Interviewer: What surface of the target does the binder cover?

Designer: A face made mostly of beta strands, with adjoining loops, on a carboxypeptidase regulatory-like domain-containing protein from Pirellulaceae. The binder is a largely helical minibinder of 77 residues. Every structure and binding effect here is computed rather than measured.

Interviewer: The target sequence is: MKATNSPSWAVLLSALAIFLIGCGKPAPNIVSGSVTMNGTPVEQGEIMFLPTDGKGVVAAGPIVNGSFSMECQPGDKSVKITATKEQGIAPDGLPNYVSYIPAKYNTQTTLNAKVADGNNDEFNFDLK

The starting binder is: SEEEKEKEEIRRLIREVFKKGKKEREKLKKELKKYFREQGIEASDDLLDNEKALIGFIQGTGLDLKEVLKILREVLQ

Predicted complex (target, then binder):
Amino acid sequence: MKATNSPSWAVLLSALAIFLIGCGKPAPNIVSGSVTMNGTPVEQGEIMFLPTDGKGVVAAGPIVNGSFSMECQPGDKSVKITATKEQGIAPDGLPNYVSYIPAKYNTQTTLNAKVADGNNDEFNFDLK
Amino acid sequence: SEEEKEKEEIRRLIREVFKKGKKEREKLKKELKKYFREQGIEASDDLLDNEKALIGFIQGTGLDLKEVLKILREVLQ
């Protein structure tokens, strides 16, 4: 009777496989959706999701052609939206850009969102 | 005003970084990500890689514009 254990390298390979499975990255938490201003998609802007409890980090990302998608920690969020549009030519010959989102959606934001684990693809901000 | 001059200079310098190419953009992204994290902000790569969005974000967020200018000048030197 000879009870031989697996070779030590086989045990190491099994332990390594366990580490690889356990070291896999968690699925990211994603927020995505749309932004319109007076019914018109925001072509170029920025969106922020700020924790209302002051814990965690602010998530910031671009708005492009009325859409956004980015990683964001779960929790209750205050939302800030800013955007610019081209209006005329600046003295340096380049386009002049002006901010057009009212303060009630950024510096004095009233926008809120509840971010759950996983994909949150239903945030649609119809600004007026 | 002094703030508006700083905003305009930031716009100019960011545009210059994006004209120079990938090396300068990646250095800017790395340094700005670090600075934003110090401010409690996690900016997406899509924001950092978008010239217009990055300019608008920095101009609109109340960040210390002098620190942003310092970073831009270091990237461009």

Each mutant is compared with the template, the best binder so far. Binder Ala43 grazes target Ala60, and binder Asp46 rests on target Pro62. What's the likely effect of alanine 43 to phenylalanine with aspartate 46 to valine?

Designer: Likely a large loss in predicted binding. No reliable bound arrangement emerges. Perhaps the binder's short strand has no room for a ring, though either replacement could be responsible.

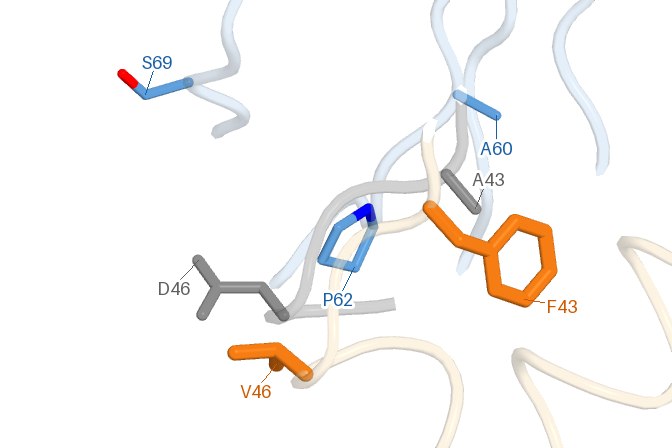
Alanine 43 to phenylalanine and aspartate 46 to valine, old side chains gray and new orange, with target Ala60, Pro62 and Ser69 blue. Here and below, any dashes link polar atoms that lie close in one sampled model; the text goes by what most predictions agree on, which may be fewer bonds.

Interviewer: Binder Leu47 covers target Ala60, Gly61 and Pro62; binder Ala53 skims the target around Gln44; binder Phe57 meets target Glu46, Met48 and Ala60. Is the target predicted to be bound less tightly after leucine 47 to arginine, alanine 53 to serine and phenylalanine 57 to tyrosine?

Designer: Yes, far less tightly, the prediction says, with no convincing placement. Burying arginine's charge on that nonpolar patch is plausibly costly.

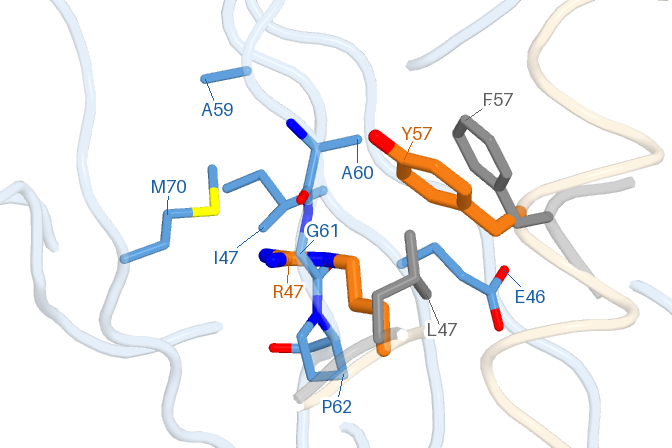
Leucine 47 to arginine and phenylalanine 57 to tyrosine, overlaid on the template's pose, near target Glu46, Ala60 and Pro62.

Interviewer: Binder Ile41 touches target Val58, and binder Ser44 shares a backbone hydrogen bond with target Ala60. Does a mutant with isoleucine 41 to valine, serine 44 to threonine and phenylalanine 57 to tyrosine hold on more tightly, as modelled?

Designer: Seemingly not; its predicted grip loosens greatly. All three keep their partners, but binder Leu47 leaves target Pro62. Small shape changes may disturb a close fit.

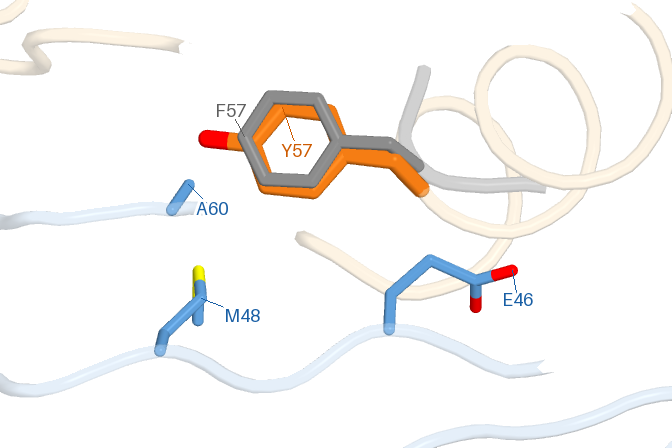
Phenylalanine 57 to tyrosine beside target Glu46, Met48 and Ala60.

Interviewer: Binder Glu42 pairs its backbone with target Val58 and Ala60. Does glutamate 42 to phenylalanine, with alanine 43 to aspartate, reduce the predicted hold?

Designer: Yes, the computed hold is sharply reduced, and the binder finds no dependable position. A charge at 43 might upset the strand pairing.

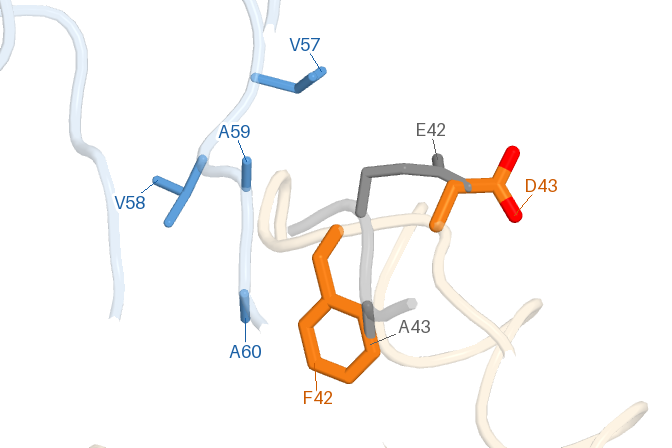
Glutamate 42 to phenylalanine and alanine 43 to aspartate, overlaid on the template's pose, along target Val57 to Ala60.

Interviewer: Binder Gly40 bonds to target Val58, backbone to backbone, while binder Thr61 brushes target Met48. Is predicted binding worse or better with glycine 40 to serine and threonine 61 to methionine?

Designer: Worse, as modelled. The backbone bond survives and the methionine reaches target Glu46, Met48 and Thr82, so the contacts don't explain the loss.

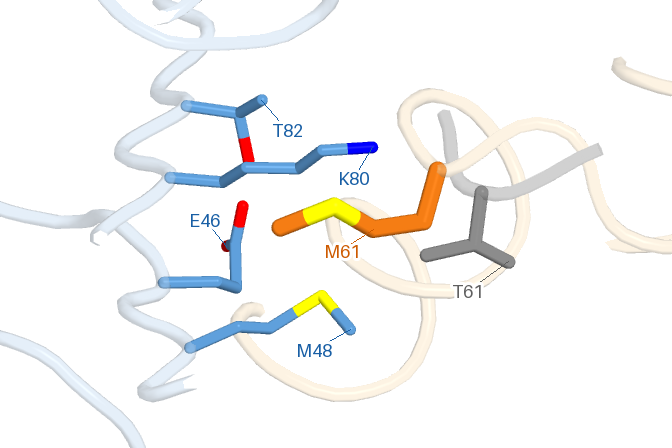
Threonine 61 to methionine near target Glu46, Met48 and Thr82.

Interviewer: Binder Arg15 leans on target Leu94. What's the binding verdict on arginine 15 to tryptophan, plus leucine 47 to phenylalanine over the nonpolar patch?

Designer: Unfavorable: much weaker predicted binding. The tryptophan still meets target Leu94. Binder Phe47 adds target Glu46 to its contacts while binder Phe57 loses it, suggesting the rings compete for space.

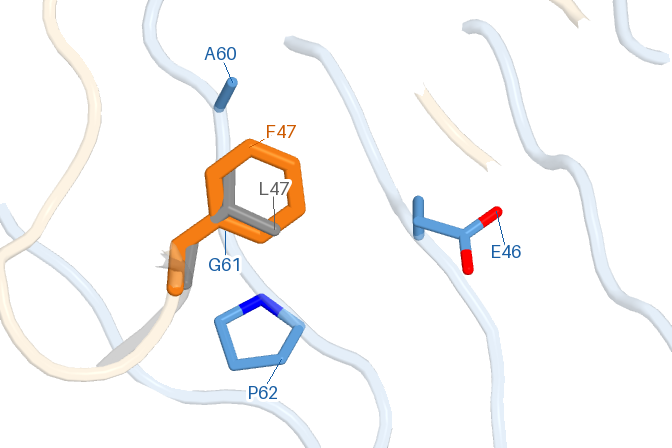
Leucine 47 to phenylalanine with target Glu46, Ala60, Gly61 and Pro62.

Interviewer: Back beside target Ala60 and Pro62, what's the likely effect of alanine 43 to isoleucine and aspartate 46 to glutamate?

Designer: A loss in binding is expected. Both residues touch what their predecessors touch, leaving the cause unclear.

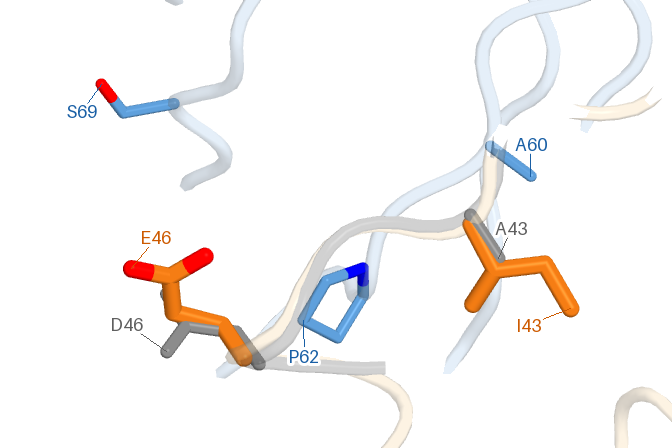
Alanine 43 to isoleucine and aspartate 46 to glutamate near target Ala60, Pro62 and Ser69.

Interviewer: Binder Gly56 just reaches target Glu46. Is the target expected to be bound less tightly after glycine 56 to isoleucine, with leucine 47 to valine and phenylalanine 57 to tryptophan around target Ala60?

Designer: Yes, much less tightly by prediction, and no credible complex forms. Extra bulk at 56 and 57 may hold the helix away while valine underfills leucine's place.

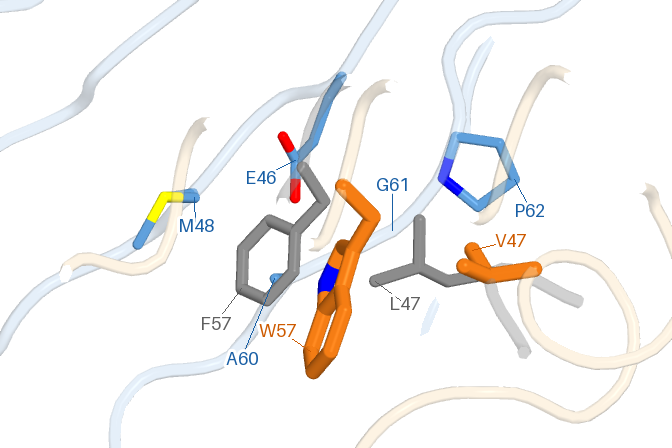
Phenylalanine 57 to tryptophan and leucine 47 to valine near target Glu46, Met48 and Pro62.

Interviewer: Binder Arg15 touches target Leu94, binder Glu42 pairs through its backbone, and binder Gly60 has no steady partner. Is a mutant with arginine 15 to histidine, glutamate 42 to lysine and glycine 60 to glutamine expected to hold on more tightly?

Designer: Seemingly yes, in the model, so it becomes the template. The histidine stays on target Leu94. The lysine keeps the pairing and adds a salt bridge to target Glu71, while the glutamine lies against target Thr82 and hydrogen-bonds to target Ser99. Complementary charge and longer reach may both help.

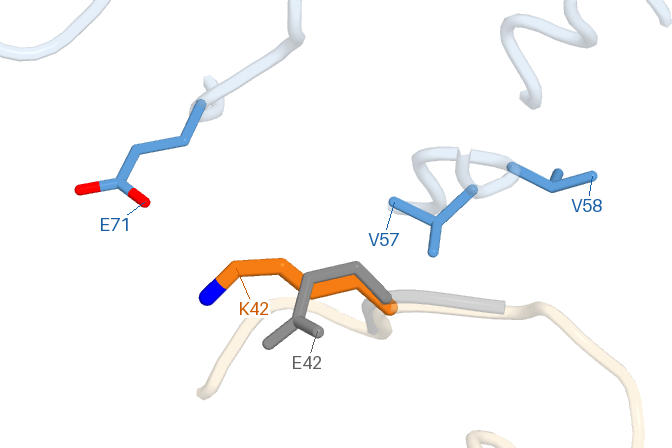
Glutamate 42 to lysine with target Val57, Val58 and Glu71.

Interviewer: Binder Asp46 sits on target Pro62, binder Ala53 near target Gln44, and binder Phe57 on target Met48 and its neighbors. Do aspartate 46 to tryptophan, alanine 53 to tyrosine and phenylalanine 57 to histidine reduce the modelled hold?

Designer: Yes, the predicted hold is reduced. The tryptophan spreads onto target Glu46 and Gly61, the tyrosine meets target Gln44 and Gly45, and the histidine hydrogen-bonds to target Glu46. But the binder shifts, and its Gly40 and Lys42 lose their backbone bonds to the target, which probably outweighs those gains.

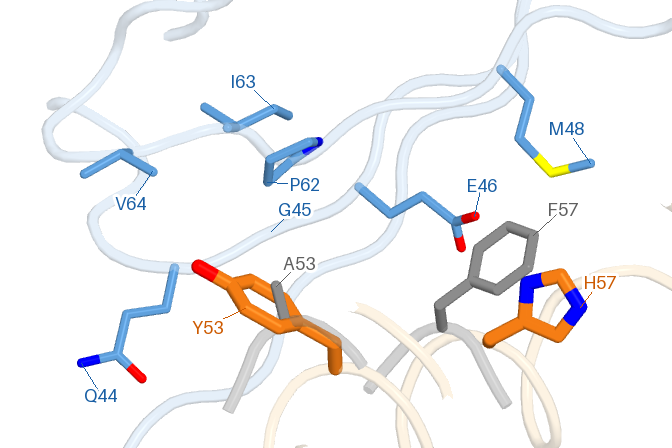
Phenylalanine 57 to histidine and alanine 53 to tyrosine near target Gln44, Glu46 and Met48.

Interviewer: Binder Glu8 has no stable contact, and binder Arg11 forms a salt bridge with target Asp92. Is modelled binding worse or better with glutamate 8 to arginine and arginine 11 to isoleucine?

Designer: Better, as computed, and both enter the template. Binder Arg8 takes over the bridge and hydrogen-bonds to the backbone of target Leu94 and Pro95. Binder Ile11 and Ile55 settle against target Tyr97. The pair seems to remove an acid near an acid while adding nonpolar packing.

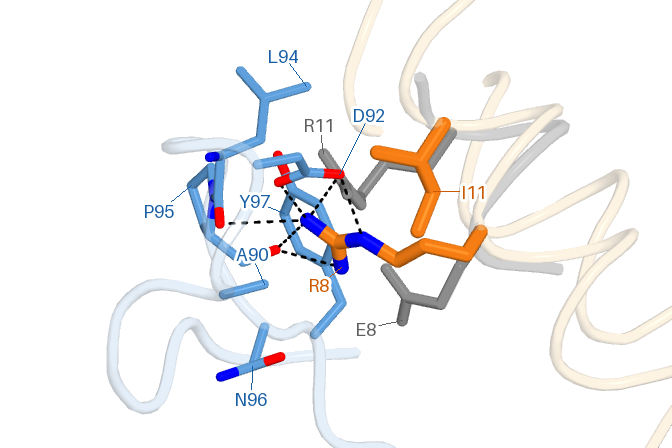
Glutamate 8 to arginine and arginine 11 to isoleucine with target Asp92, Leu94, Pro95 and Tyr97.

Interviewer: Binder Gln59 lacks a lasting partner, and binder Thr61 only grazes target Met48. What's the verdict on glutamine 59 to asparagine with threonine 61 to asparagine?

Designer: Favorable: stronger predicted binding, making this the template. Binder Asn61 now nestles against target Met48, which may explain it, although binder Asn59, still without a partner, could help indirectly.

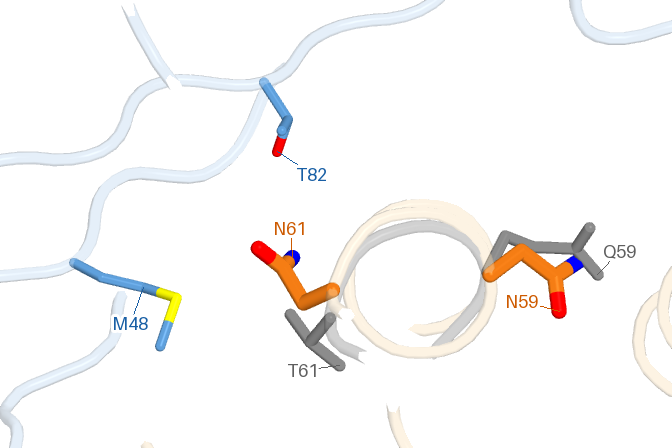
Threonine 61 to asparagine and glutamine 59 to asparagine with target Met48 and Thr82.

Interviewer: Binder Lys42 bridges to target Glu71, and binder Gln60 now hydrogen-bonds to target Glu46 and Ser99. What's the likely effect of lysine 42 to methionine and glutamine 60 to methionine?

Designer: Likely no real change, so the template stays. Those polar links vanish, but binder Met42 contacts target Val57 and Glu71, and binder Met60 contacts target Thr82 and Thr84. Packing apparently compensates.

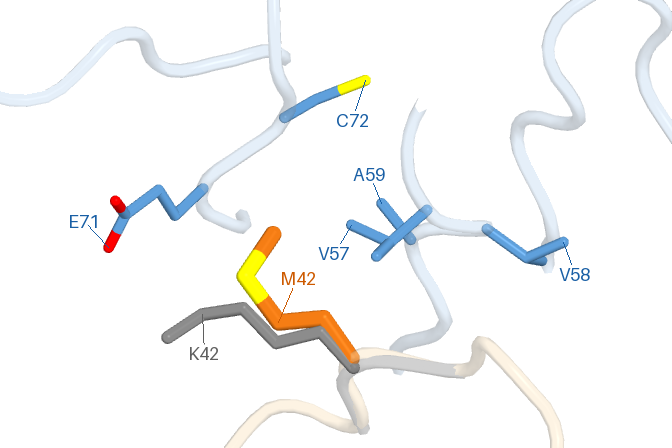
Lysine 42 to methionine beside target Val57, Val58 and Glu71.

Interviewer: Binder Arg12 bridges to target Asp92 and, like binder His15, touches target Leu94. Is the target predicted to be bound less tightly after arginine 12 to leucine and histidine 15 to glutamate, plus alanine 43 to tyrosine beside target Ala60?

Designer: Yes, far less tightly in the model. Binder positions 12 and 15 disengage, the tyrosine gains nothing, and binder Leu47 loses target Ala60 and Pro62. Two parts of the interface probably suffer at once.

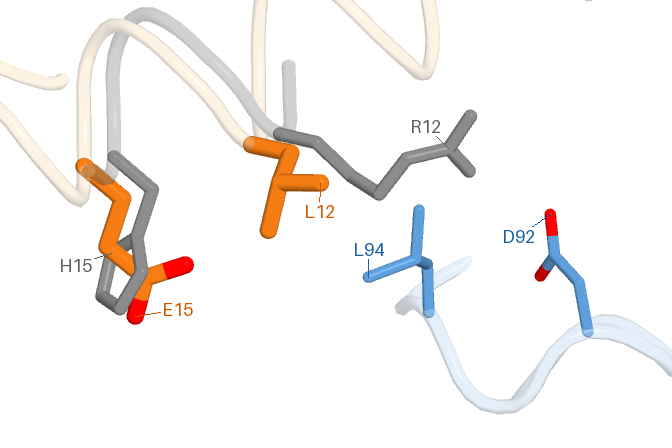
Arginine 12 to leucine and histidine 15 to glutamate with target Asp92 and Leu94.

Interviewer: With binder Lys42 on target Glu71 and binder Asn61 on target Met48, is a mutant carrying lysine 42 to isoleucine and asparagine 61 to aspartate predicted to hold on more tightly?

Designer: Seemingly not; its modelled grip loosens. The isoleucine trades target Glu71 for Val57, the aspartate has no steady contact, and binder Arg12 loses its bridge. A more negative binder may suit this acidic surface less well.

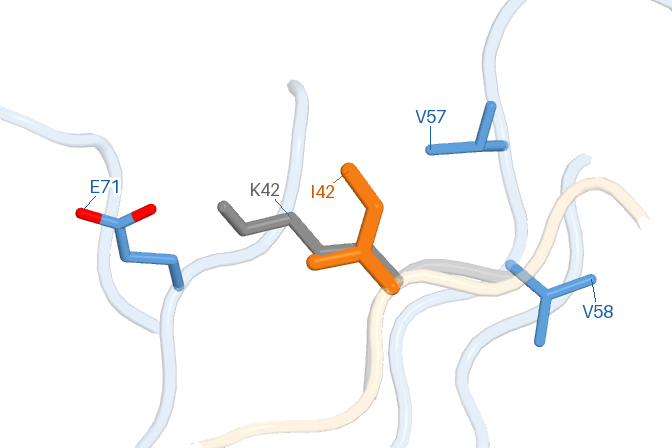
Lysine 42 to isoleucine near target Val57, Val58 and Glu71.

Interviewer: Binder Ile11 touches target Leu94 and Tyr97, binder Asp46 target Pro62, and binder Gln60 target Glu46, Thr82 and Ser99. Do isoleucine 11 to methionine, aspartate 46 to tyrosine and glutamine 60 to lysine reduce the computed hold?

Designer: Yes, the hold is expected to weaken. The first two keep their partners, but the lysine retains only target Thr82. Unlike methionine there, it loses the hydrogen bonds without adding packing, which may matter.

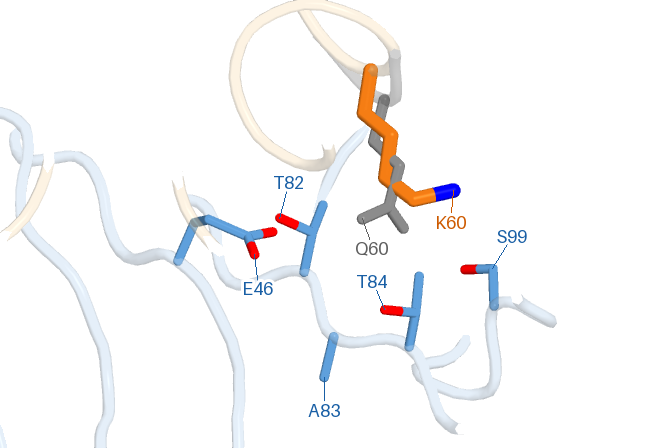
Glutamine 60 to lysine with target Glu46, Thr82, Thr84 and Ser99.

Interviewer: Binder Leu47 spans target Ala60 to Pro62, and binder Lys52 touches target Gln44 and Tyr97 while bridging to target Glu86. Is computed binding worse or better with leucine 47 to alanine and lysine 52 to threonine?

Designer: Much worse, by prediction. The alanine reaches only target Gly61 and the threonine only target Gln44. Both look too short to preserve the fit.

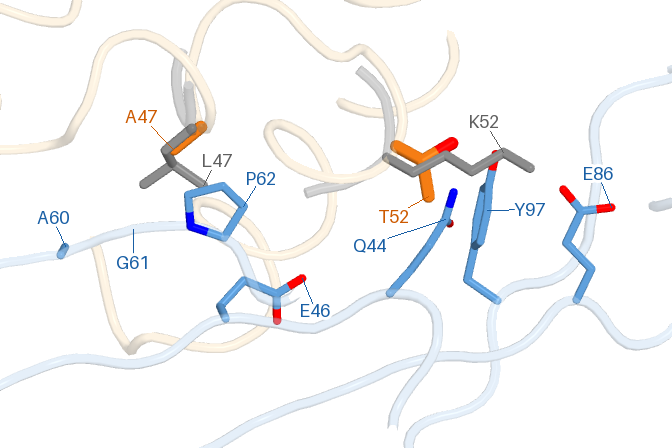
Leucine 47 to alanine and lysine 52 to threonine near target Gln44, Gly61, Glu86 and Tyr97.

Interviewer: Binder Ile11 lies on target Leu94 and Tyr97, and the backbone of binder Ala53 hydrogen-bonds to target Gln44. What's the verdict on isoleucine 11 to glutamine and alanine 53 to lysine?

Designer: Unfavorable: far weaker computed binding. The glutamine gives up target Leu94 for a bond to the backbone of target Pro95. The lysine presses on target Gln44 and Pro62 without alanine's hydrogen bond, binder Leu47 loses that proline, and binder Arg12 loses its bridge. Crowding at 53 is a plausible contributor.

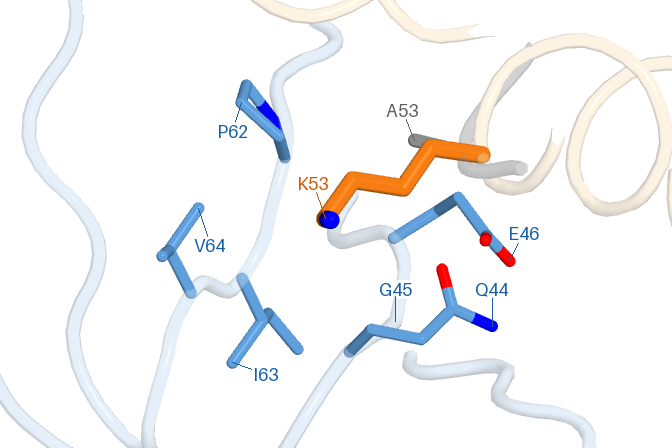
Alanine 53 to lysine beside target Gln44, Glu46 and Pro62.

Interviewer: Which design comes out best overall?

Designer: The template carrying Arg8, Ile11, His15, Lys42, Asn59, Gln60 and Asn61. It is predicted to bind far better than the start, with a confidently modelled interface. Its sequence is: SEEEKEKREIIRLIHEVFKKGKKEREKLKKELKKYFREQGIKASDDLLDNEKALIGFINQNGLDLKEVLKILREVLQ

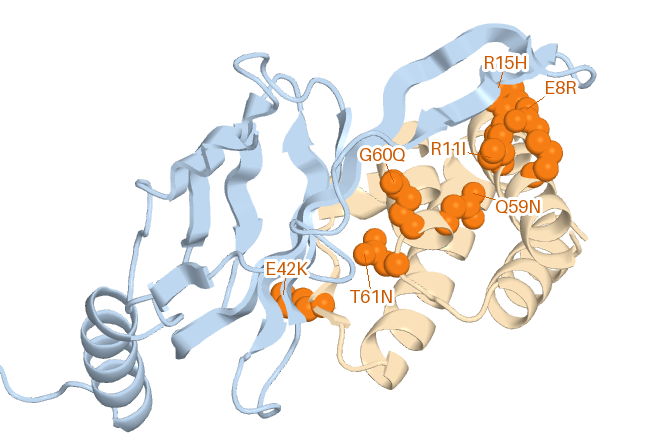
The final complex, target pale blue and binder pale orange, with side chains that differ from the start as orange spheres.

Interviewer: What does this target want from a binder?

Designer: The predictions favor a closely fitted center. The backbones of binder residues 40, 42 and 44 pair with target Val58 and Ala60. A medium-sized aliphatic side chain, binder Leu47, covers target Ala60 to Pro62, and a plain aromatic ring, binder Phe57, lies on target Glu46, Met48 and Ala60.

Around that center they favor positive charges facing the target's acids: binder Arg8 and Arg12 at target Asp92, binder Lys52 at target Glu86, and binder Lys42 at target Glu71. They also favor a nonpolar binder residue 11 against target Leu94 and Tyr97, and amides at binder 60 and 61, though methionines at 42 and 60 together serve about equally well.

They disfavor enlarging binder Ala43 or Ala53, replacing binder Asp46, Leu47 or Phe57, and adding acids at binder 15 or 61. Those replacements always come with others, so individual blame is uncertain. Above all, they argue against gaining side-chain contacts at the expense of the backbone pairing or the central fit.